Nanobody design against a molybdate transporter ATP-binding protein

The surface this nanobody covers, on a molybdate transporter ATP-binding protein from Acetobacterium, is made of strands and adjoining loops, with hydrophobic side chains set among charged and polar ones. Nothing here has been made or tested, so all structures and outcomes are computed.

Target sequence: MNDELLYTPEEISQKLKITKNTVYEMVKRGDLEAHRLGKHLRISQSQFDNYLLKSKGSANQYQGTVFMEGDDQFVKIDDVNIHVHTDLTGAVKLSIRPEDIILSLEPFTSSARNIFKGQVVDLIDNADGVKVILDIGIPIMSLITRKSLENMKISKGCELYAVFKTMSITVYK

Starting nanobody: DVQLQESGGGLVQAGGSLRLSCAASGSTSSLFDMGWWRQAPGKEREFVARIILGDYTKLADSVKGRFTISIDSAENTLALQMNRLKPEDTAVYYCFASNFLKYWGQGTQVTVSS

Computed backbone of the complex, before any changes:
Amino acid sequence: MNDELLYTPEEISQKLKITKNTVYEMVKRGDLEAHRLGKHLRISQSQFDNYLLKSKGSANQYQGTVFMEGDDQFVKIDDVNIHVHTDLTGAVKLSIRPEDIILSLEPFTSSARNIFKGQVVDLIDNADGVKVILDIGIPIMSLITRKSLENMKISKGCELYAVFKTMSITVYK
Amino acid sequence: DVQLQESGGGLVQAGGSLRLSCAASGSTSSLFDMGWWRQAPGKEREFVARIILGDYTKLADSVKGRFTISIDSAENTLALQMNRLKPEDTAVYYCFASNFLKYWGQGTQVTVSS
């Protein structure tokens, strides 16, 4: 049996500052996964964490610093340098929509300047498709169809390339 | 809104072990990416280890097989078990945690004598 911490619906309602009835409705709708133990629901830490990722709009949001290398602009985030196109300088925030991240099994030549190898951390399946979370040196999320997931045989631990254009990146203060 | 406090640093002879801890307090429920970086004197800060969503772990090549990262979510405590320590592991070790904002601890000194 799993060793994870299990929450009651009441505990989840307190963490989210919503009513207990709303938590039950979230489970009924499939927005929040839960274990059923007899007539009682229990929500694992993993199920709750996945809900939080889904509900925050799980946008790829980062903080970094703009710098130039030759004619190219980058934002440095930890050890990752992301090609950007911006008039801003200094400390900035980035946002990249998960649907704007292409996943590839192999590197390829394209107009996309950002190509990063990463390992699949987790897969979150919901009504909008499958969110694939990669570690490319920073966590990044791509939204793909279930059909693409199956055709590419993507699973936890796979190595993939995350590919995205500079024009897909929103840079702001 | 998140405070991180490292502990467990100190002086140890080469070949020895230390266990670092990082206690998180404040608004911790949405943290999903936690880990350790280190900085040796005169060098740039370098990645050591991370754990994502309490399950996925990544270690720097220089510490694979010697260091282990783990998390106790009930106590909001991140741990780094460091075995077979070498003089080149001497550094200030910084805990980090992230929920899209990145939080850092103040660091704990690890000194490995030959």

Numbering is sequential along each chain, with no antibody scheme applied. At the start, the binder's CDR1 residues Phe32 and Asp33 rest on target Pro139. In CDR2, Arg50, Ile52 and Tyr56 surround target Asp135, Leu53 lies against target Asp122, and Asp55 pairs with target Lys156. Framework Trp37 and CDR3 Lys102 meet the target loop containing Asp78. Every mutation is on the binder, and each step starts from the best design so far.

Step 1. Per the model, binding after Ser30→His/Arg50→Lys moves sharply downward. Ser30 has no steady contact, whereas Arg50 forms a salt bridge with target Asp135 and a hydrogen bond to the Gly137 backbone. The variant has no reliable docking position. Lysine keeps the charge but may be unable to reach both partners, although His30 could share the blame.

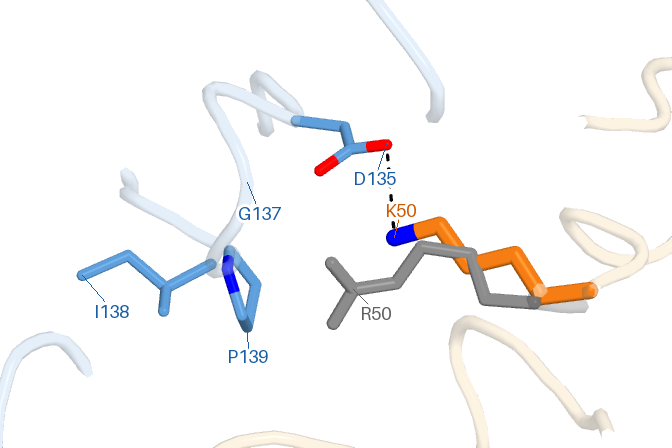
Arg50→Lys near target Asp135, Gly137 and Pro139, with the old side chain gray, the new one orange and target residues blue, as in all close-ups. Here and below, any dashes link polar atoms that lie close in one sampled model; only those that persist from model to model count as bonds in the text.

Step 2. With Tyr56→Leu tried alone, modelled binding drops steeply. The tyrosine lies against target Gln119, Val121 and Asp135 and hydrogen-bonds to both polar residues. Leucine offers neither a flat ring nor a hydroxyl, which probably explains why the variant cannot be placed with confidence.

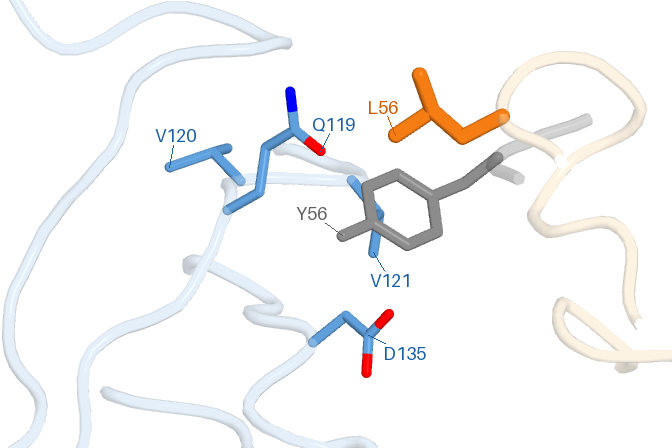
Tyr56→Leu beside target Gln119, Val121 and Asp135.

Step 3. With Ser29→Lys/Phe32→Trp in place, predicted binding falls a long way. Ser29 makes no lasting contact, and Phe32 sits on target Pro139, a good partner for an aromatic ring. No convincing complex emerges. Tryptophan may be too bulky here, but its effect cannot be separated from that of the added charge.

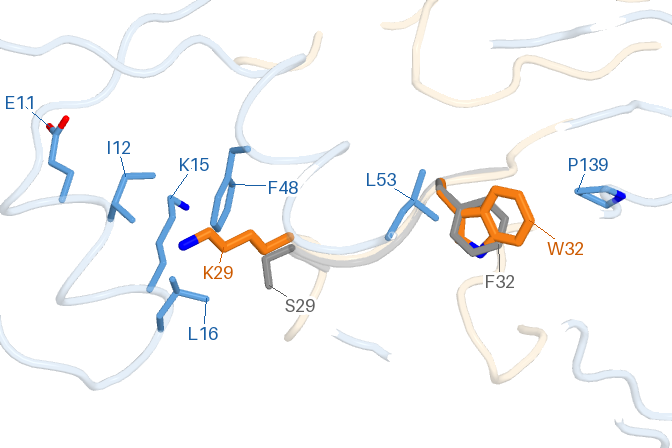
Ser29→Lys/Phe32→Trp laid onto the earlier design's pose, with target Lys15, Phe48, Leu53 and Pro139.

Step 4. One would expect the Phe100→Ser variant to bind much more weakly than the best design so far. This CDR3 phenylalanine only grazes target Ala59 and Gln61, yet without it the docking becomes uncertain. Such light contacts do not explain the loss; the ring may help shape the loop.

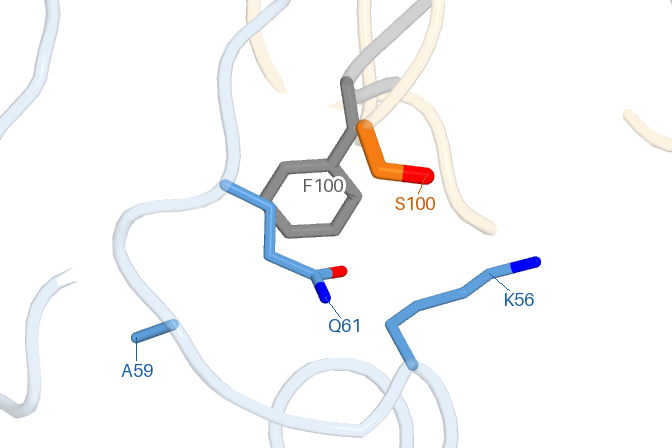
Phe100→Ser near target Lys56, Ala59 and Gln61.

Step 5. Next to the best design so far, the Ile52→Thr/Lys58→Arg variant is predicted to bind far worse. Ile52 fits against target Val121 and Asp135, while Lys58 merely brushes Asp135. The variant finds no dependable pose. A smaller, more polar threonine beside the valine is a plausible cause, though the mutations are not separated.

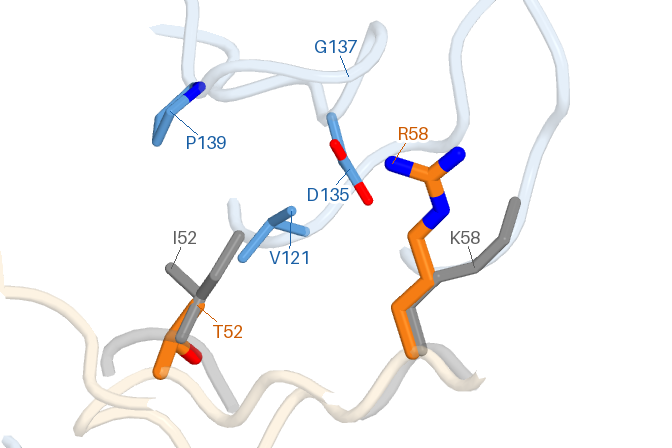
Ile52→Thr/Lys58→Arg on the earlier design's pose, with target Val121, Asp135, Gly137 and Pro139.

Step 6. Judged against the best design so far, the Ile52→Val variant's computed hold is much looser. Valine is still hydrophobic and branched, and only one carbon smaller, yet the binder no longer docks convincingly. The fit against target Val121 and Asp135 appears to need isoleucine's full reach.

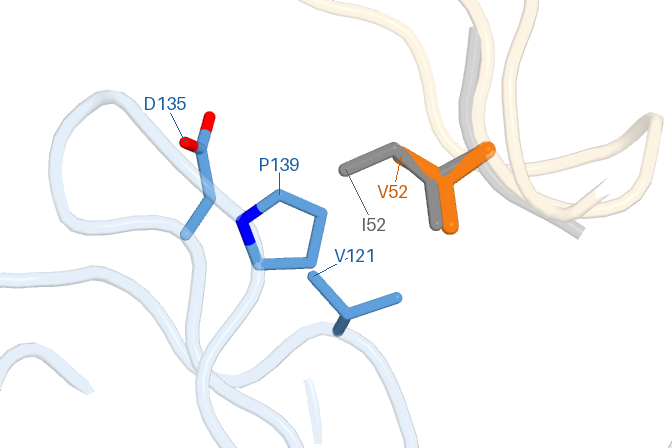
Ile52→Val on the earlier design's pose, beside target Val121, Asp135 and Pro139.

Step 7. After Ile52→Gln/Phe100→Ile, the model moves binding far downward and gives no trustworthy pose. Glutamine has length but brings a polar amide toward target Val121, and isoleucine removes the ring near target Ala59 and Gln61. Both positions have already proved sensitive alone, so either could be responsible.

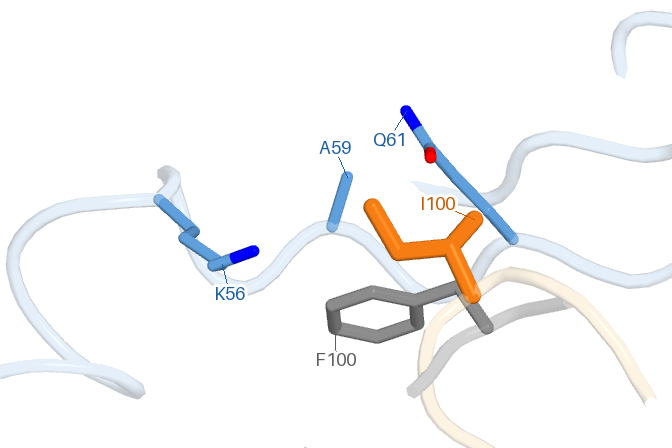
Phe100→Ile on the earlier design's pose, near target Lys56, Ala59 and Gln61.

Step 8. With Ser98→Gly/Tyr103→Trp tried, binding rises, per the model. Neither CDR3 position touches the target steadily, before or after. Instead the binder shifts, so that its Phe100 gains packing on target Asn60 and Tyr62, and its Phe32 reaches target Leu53. The effect looks indirect, perhaps through loop shape, and neither mutation can be credited alone. Both are carried forward.

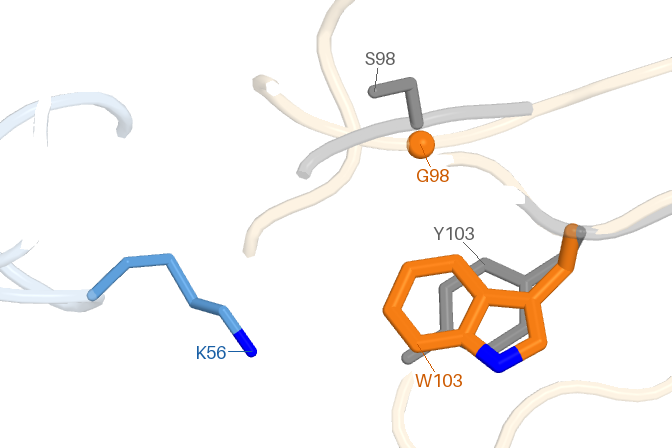
Ser98→Gly/Tyr103→Trp near target Lys56, with the old binder laid onto the new pose.

Step 9. With Leu101→Trp in place, predicted binding stays about level. Leucine already lies along target Gln61, Tyr62 and Gln63. Tryptophan keeps those contacts, reaches Lys93 and adds a main-chain hydrogen bond to Gln61. There is apparently room for the larger ring, but the extra contacts bring no clear gain, and Leu101 stays.

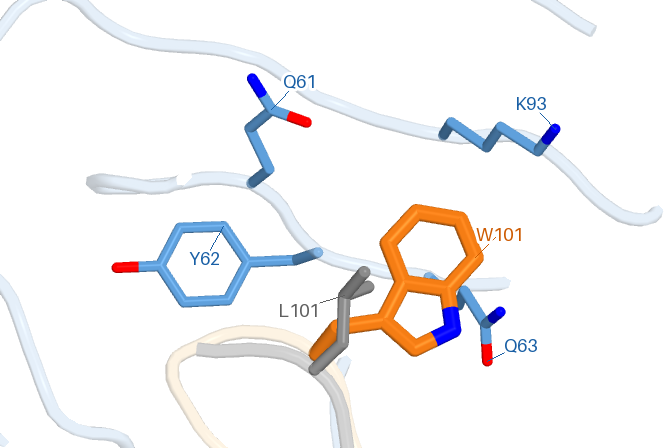
Leu101→Trp against target Gln61, Tyr62, Gln63 and Lys93.

Step 10. One would expect Tyr56→Gly/Leu101→Ile to bind far less tightly than the best design so far. Glycine removes the ring and hydroxyl that engage target Gln119, Val121 and Asp135, while isoleucine reshapes the side chain facing target Tyr62. The pose becomes unreliable. Given step 2, losing the tyrosine is probably enough, which leaves Ile101 unjudged.

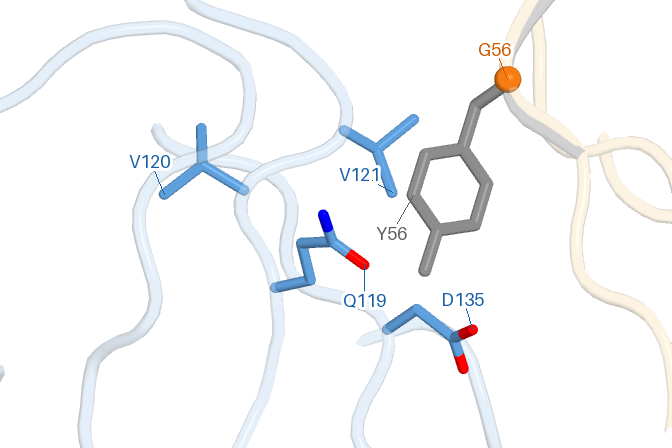
Tyr56→Gly on the earlier design's pose, beside target Gln119, Val121 and Asp135.

Step 11. Next to the best design so far, the Leu53→Ser variant is predicted to bind better. The binder's leucine presses on two target acids, Asp49 and Asp122, whereas serine hydrogen-bonds to Asp122. A small donor likely suits this acidic spot better than a hydrophobic group. As the pose shifts, binder Phe32 trades target Leu53 for Ile133, and binder Tyr56 loses its hydrogen bond to Gln119. Ser53 is kept.

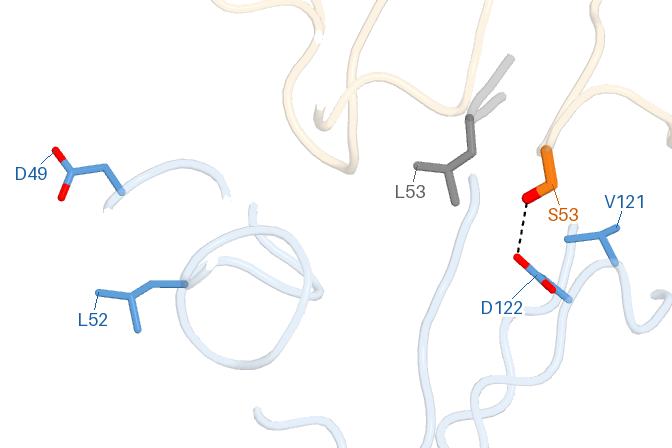
Leu53→Ser among target Asp49, Leu52, Val121 and Asp122.

Step 12. Judged against the best design so far, the Asp33→Leu/Phe100→Gly variant's modelled grip is much looser. Leu33 rests on target Pro139, as aspartate does. Phe100, however, now packs among target Ala59, Asn60, Tyr62, Pro139, Ile140 and Met141, and glycine only skims Gln61 and Tyr62. The binder shifts, gaining some contacts but losing packing through its Trp37, Ile52 and Tyr56. The missing ring is the likelier cause, though Leu33 may contribute.

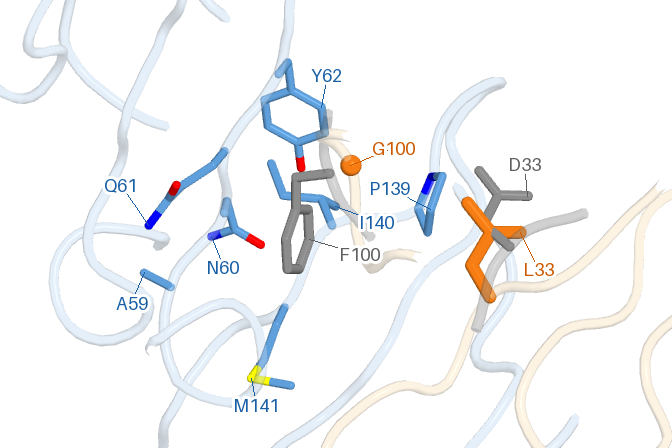
Asp33→Leu/Phe100→Gly with target Ala59, Asn60, Tyr62, Pro139, Ile140 and Met141.

Step 13. Per the model, binding after Ser29→Gln moves neither up nor down to any clear degree. In the current pose, serine touches target Glu33 and hydrogen-bonds to Asn50. Glutamine gives these up for glancing contact with target Lys15 and Leu52, while binder Tyr56 regains its bond to Gln119. These contacts seem either minor or mutually offsetting. Ser29 stays.

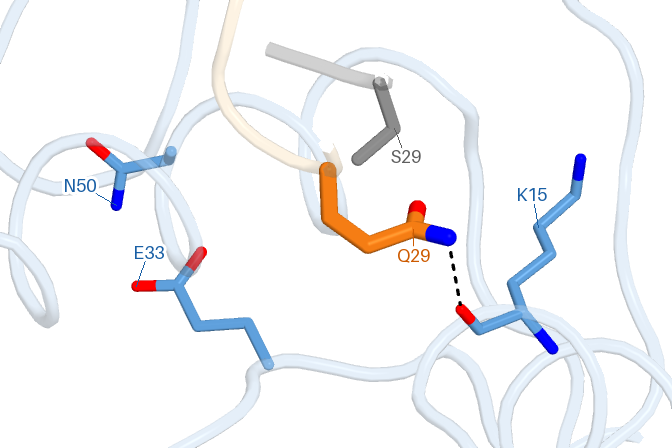
Ser29→Gln near target Lys15, Glu33 and Asn50.

Step 14. With Phe32→Tyr/Ile52→Thr tried, computed binding drops heavily, and no credible pose remains. Tyrosine adds a hydroxyl where Phe32 meets the nonpolar target residues Ile133 and Pro139, and threonine shortens the side chain facing target Val121. Since even valine is poorly tolerated at binder position 52, threonine may account for the result by itself.

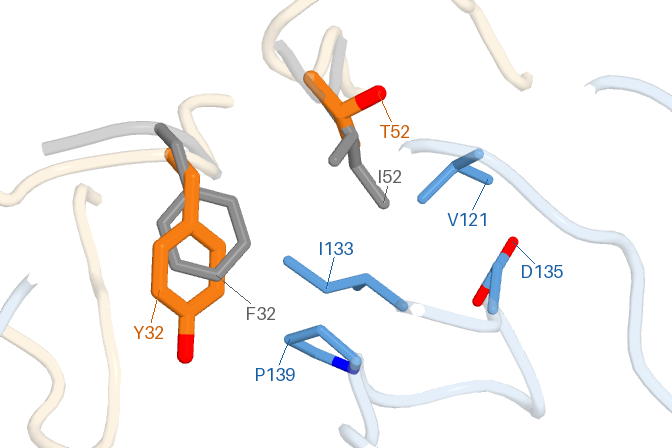
Phe32→Tyr/Ile52→Thr on the earlier design's pose, with target Val121, Ile133, Asp135 and Pro139.

Step 15. With Asp33→Asn/Leu101→Trp in place, predicted binding rises. Asparagine keeps the contact with target Pro139 while shedding a charge. Tryptophan retains leucine's contacts, including the main-chain bond to target Gln61 that is by now present, and extends to Lys56 and Lys93. Binder Arg50 also gains packing on target Gly137. Trp101 alone was neutral in step 9, but on an earlier design, so the gain could come from either mutation or both. Both are kept.

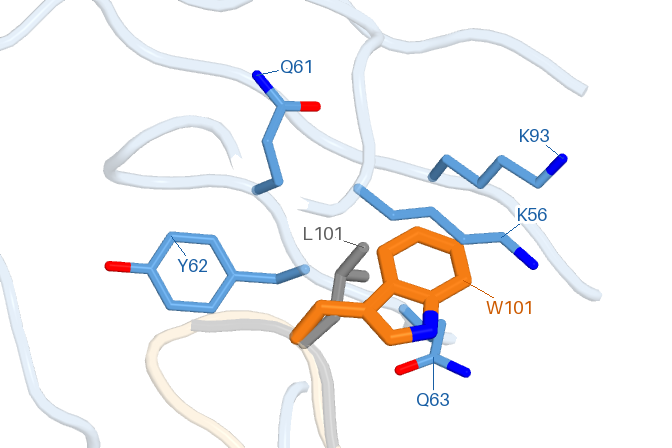
Leu101→Trp against target Lys56, Gln61, Tyr62, Gln63 and Lys93.

The best design overall is that of step 15, carrying Asp33→Asn/Leu53→Ser/Ser98→Gly/Leu101→Trp/Tyr103→Trp. It is predicted to bind far better than the starting nanobody, with a confidently modelled interface.

Final sequence: DVQLQESGGGLVQAGGSLRLSCAASGSTSSLFNMGWWRQAPGKEREFVARIISGDYTKLADSVKGRFTISIDSAENTLALQMNRLKPEDTAVYYCFAGNFWKWWGQGTQVTVSS

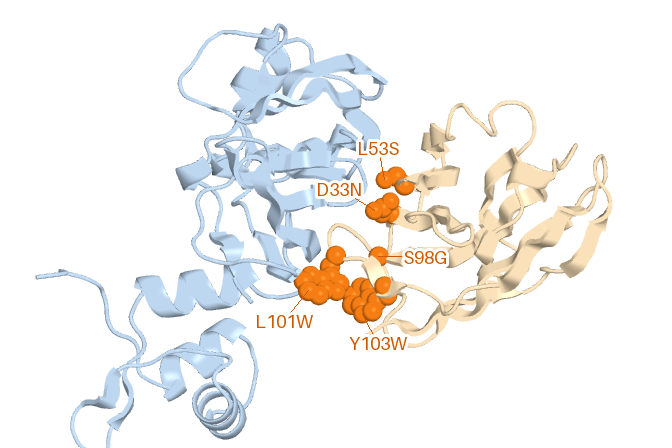
The whole final complex, with the target pale blue, the binder pale orange and side chains that differ from the start as orange spheres.

The predictions favor a closely fitted CDR2 around target Val121 and Asp135: isoleucine at binder position 52, tyrosine at 56 and, on less direct evidence, arginine at 50. Tyr56's hydrogen bond to Gln119 appears dispensable, while its packing and its bond to Asp135 persist. Facing target Asp122, a small hydrogen-bond donor at position 53 is preferred to leucine.

They also favor phenylalanine at binder position 100, packed among target Tyr62, Pro139, Ile140 and Met141, and a large hydrophobic residue at 101 along target Gln61 to Gln63. Trp101 helps in combination with Asn33, as does Gly98 with Trp103. Phe32 on target Ile133 and Pro139 is worth keeping, although its replacements appear only in pairs. The binder's Asp55 and Lys102 form salt bridges with target Lys156 and Asp78 in both the starting and final designs, but neither is varied.

The changes to avoid, by these predictions, are shrinking Ile52 or making it polar, and removing the ring of Tyr56 or Phe100. Even a conservative substitution in this core can cost the modelled pose.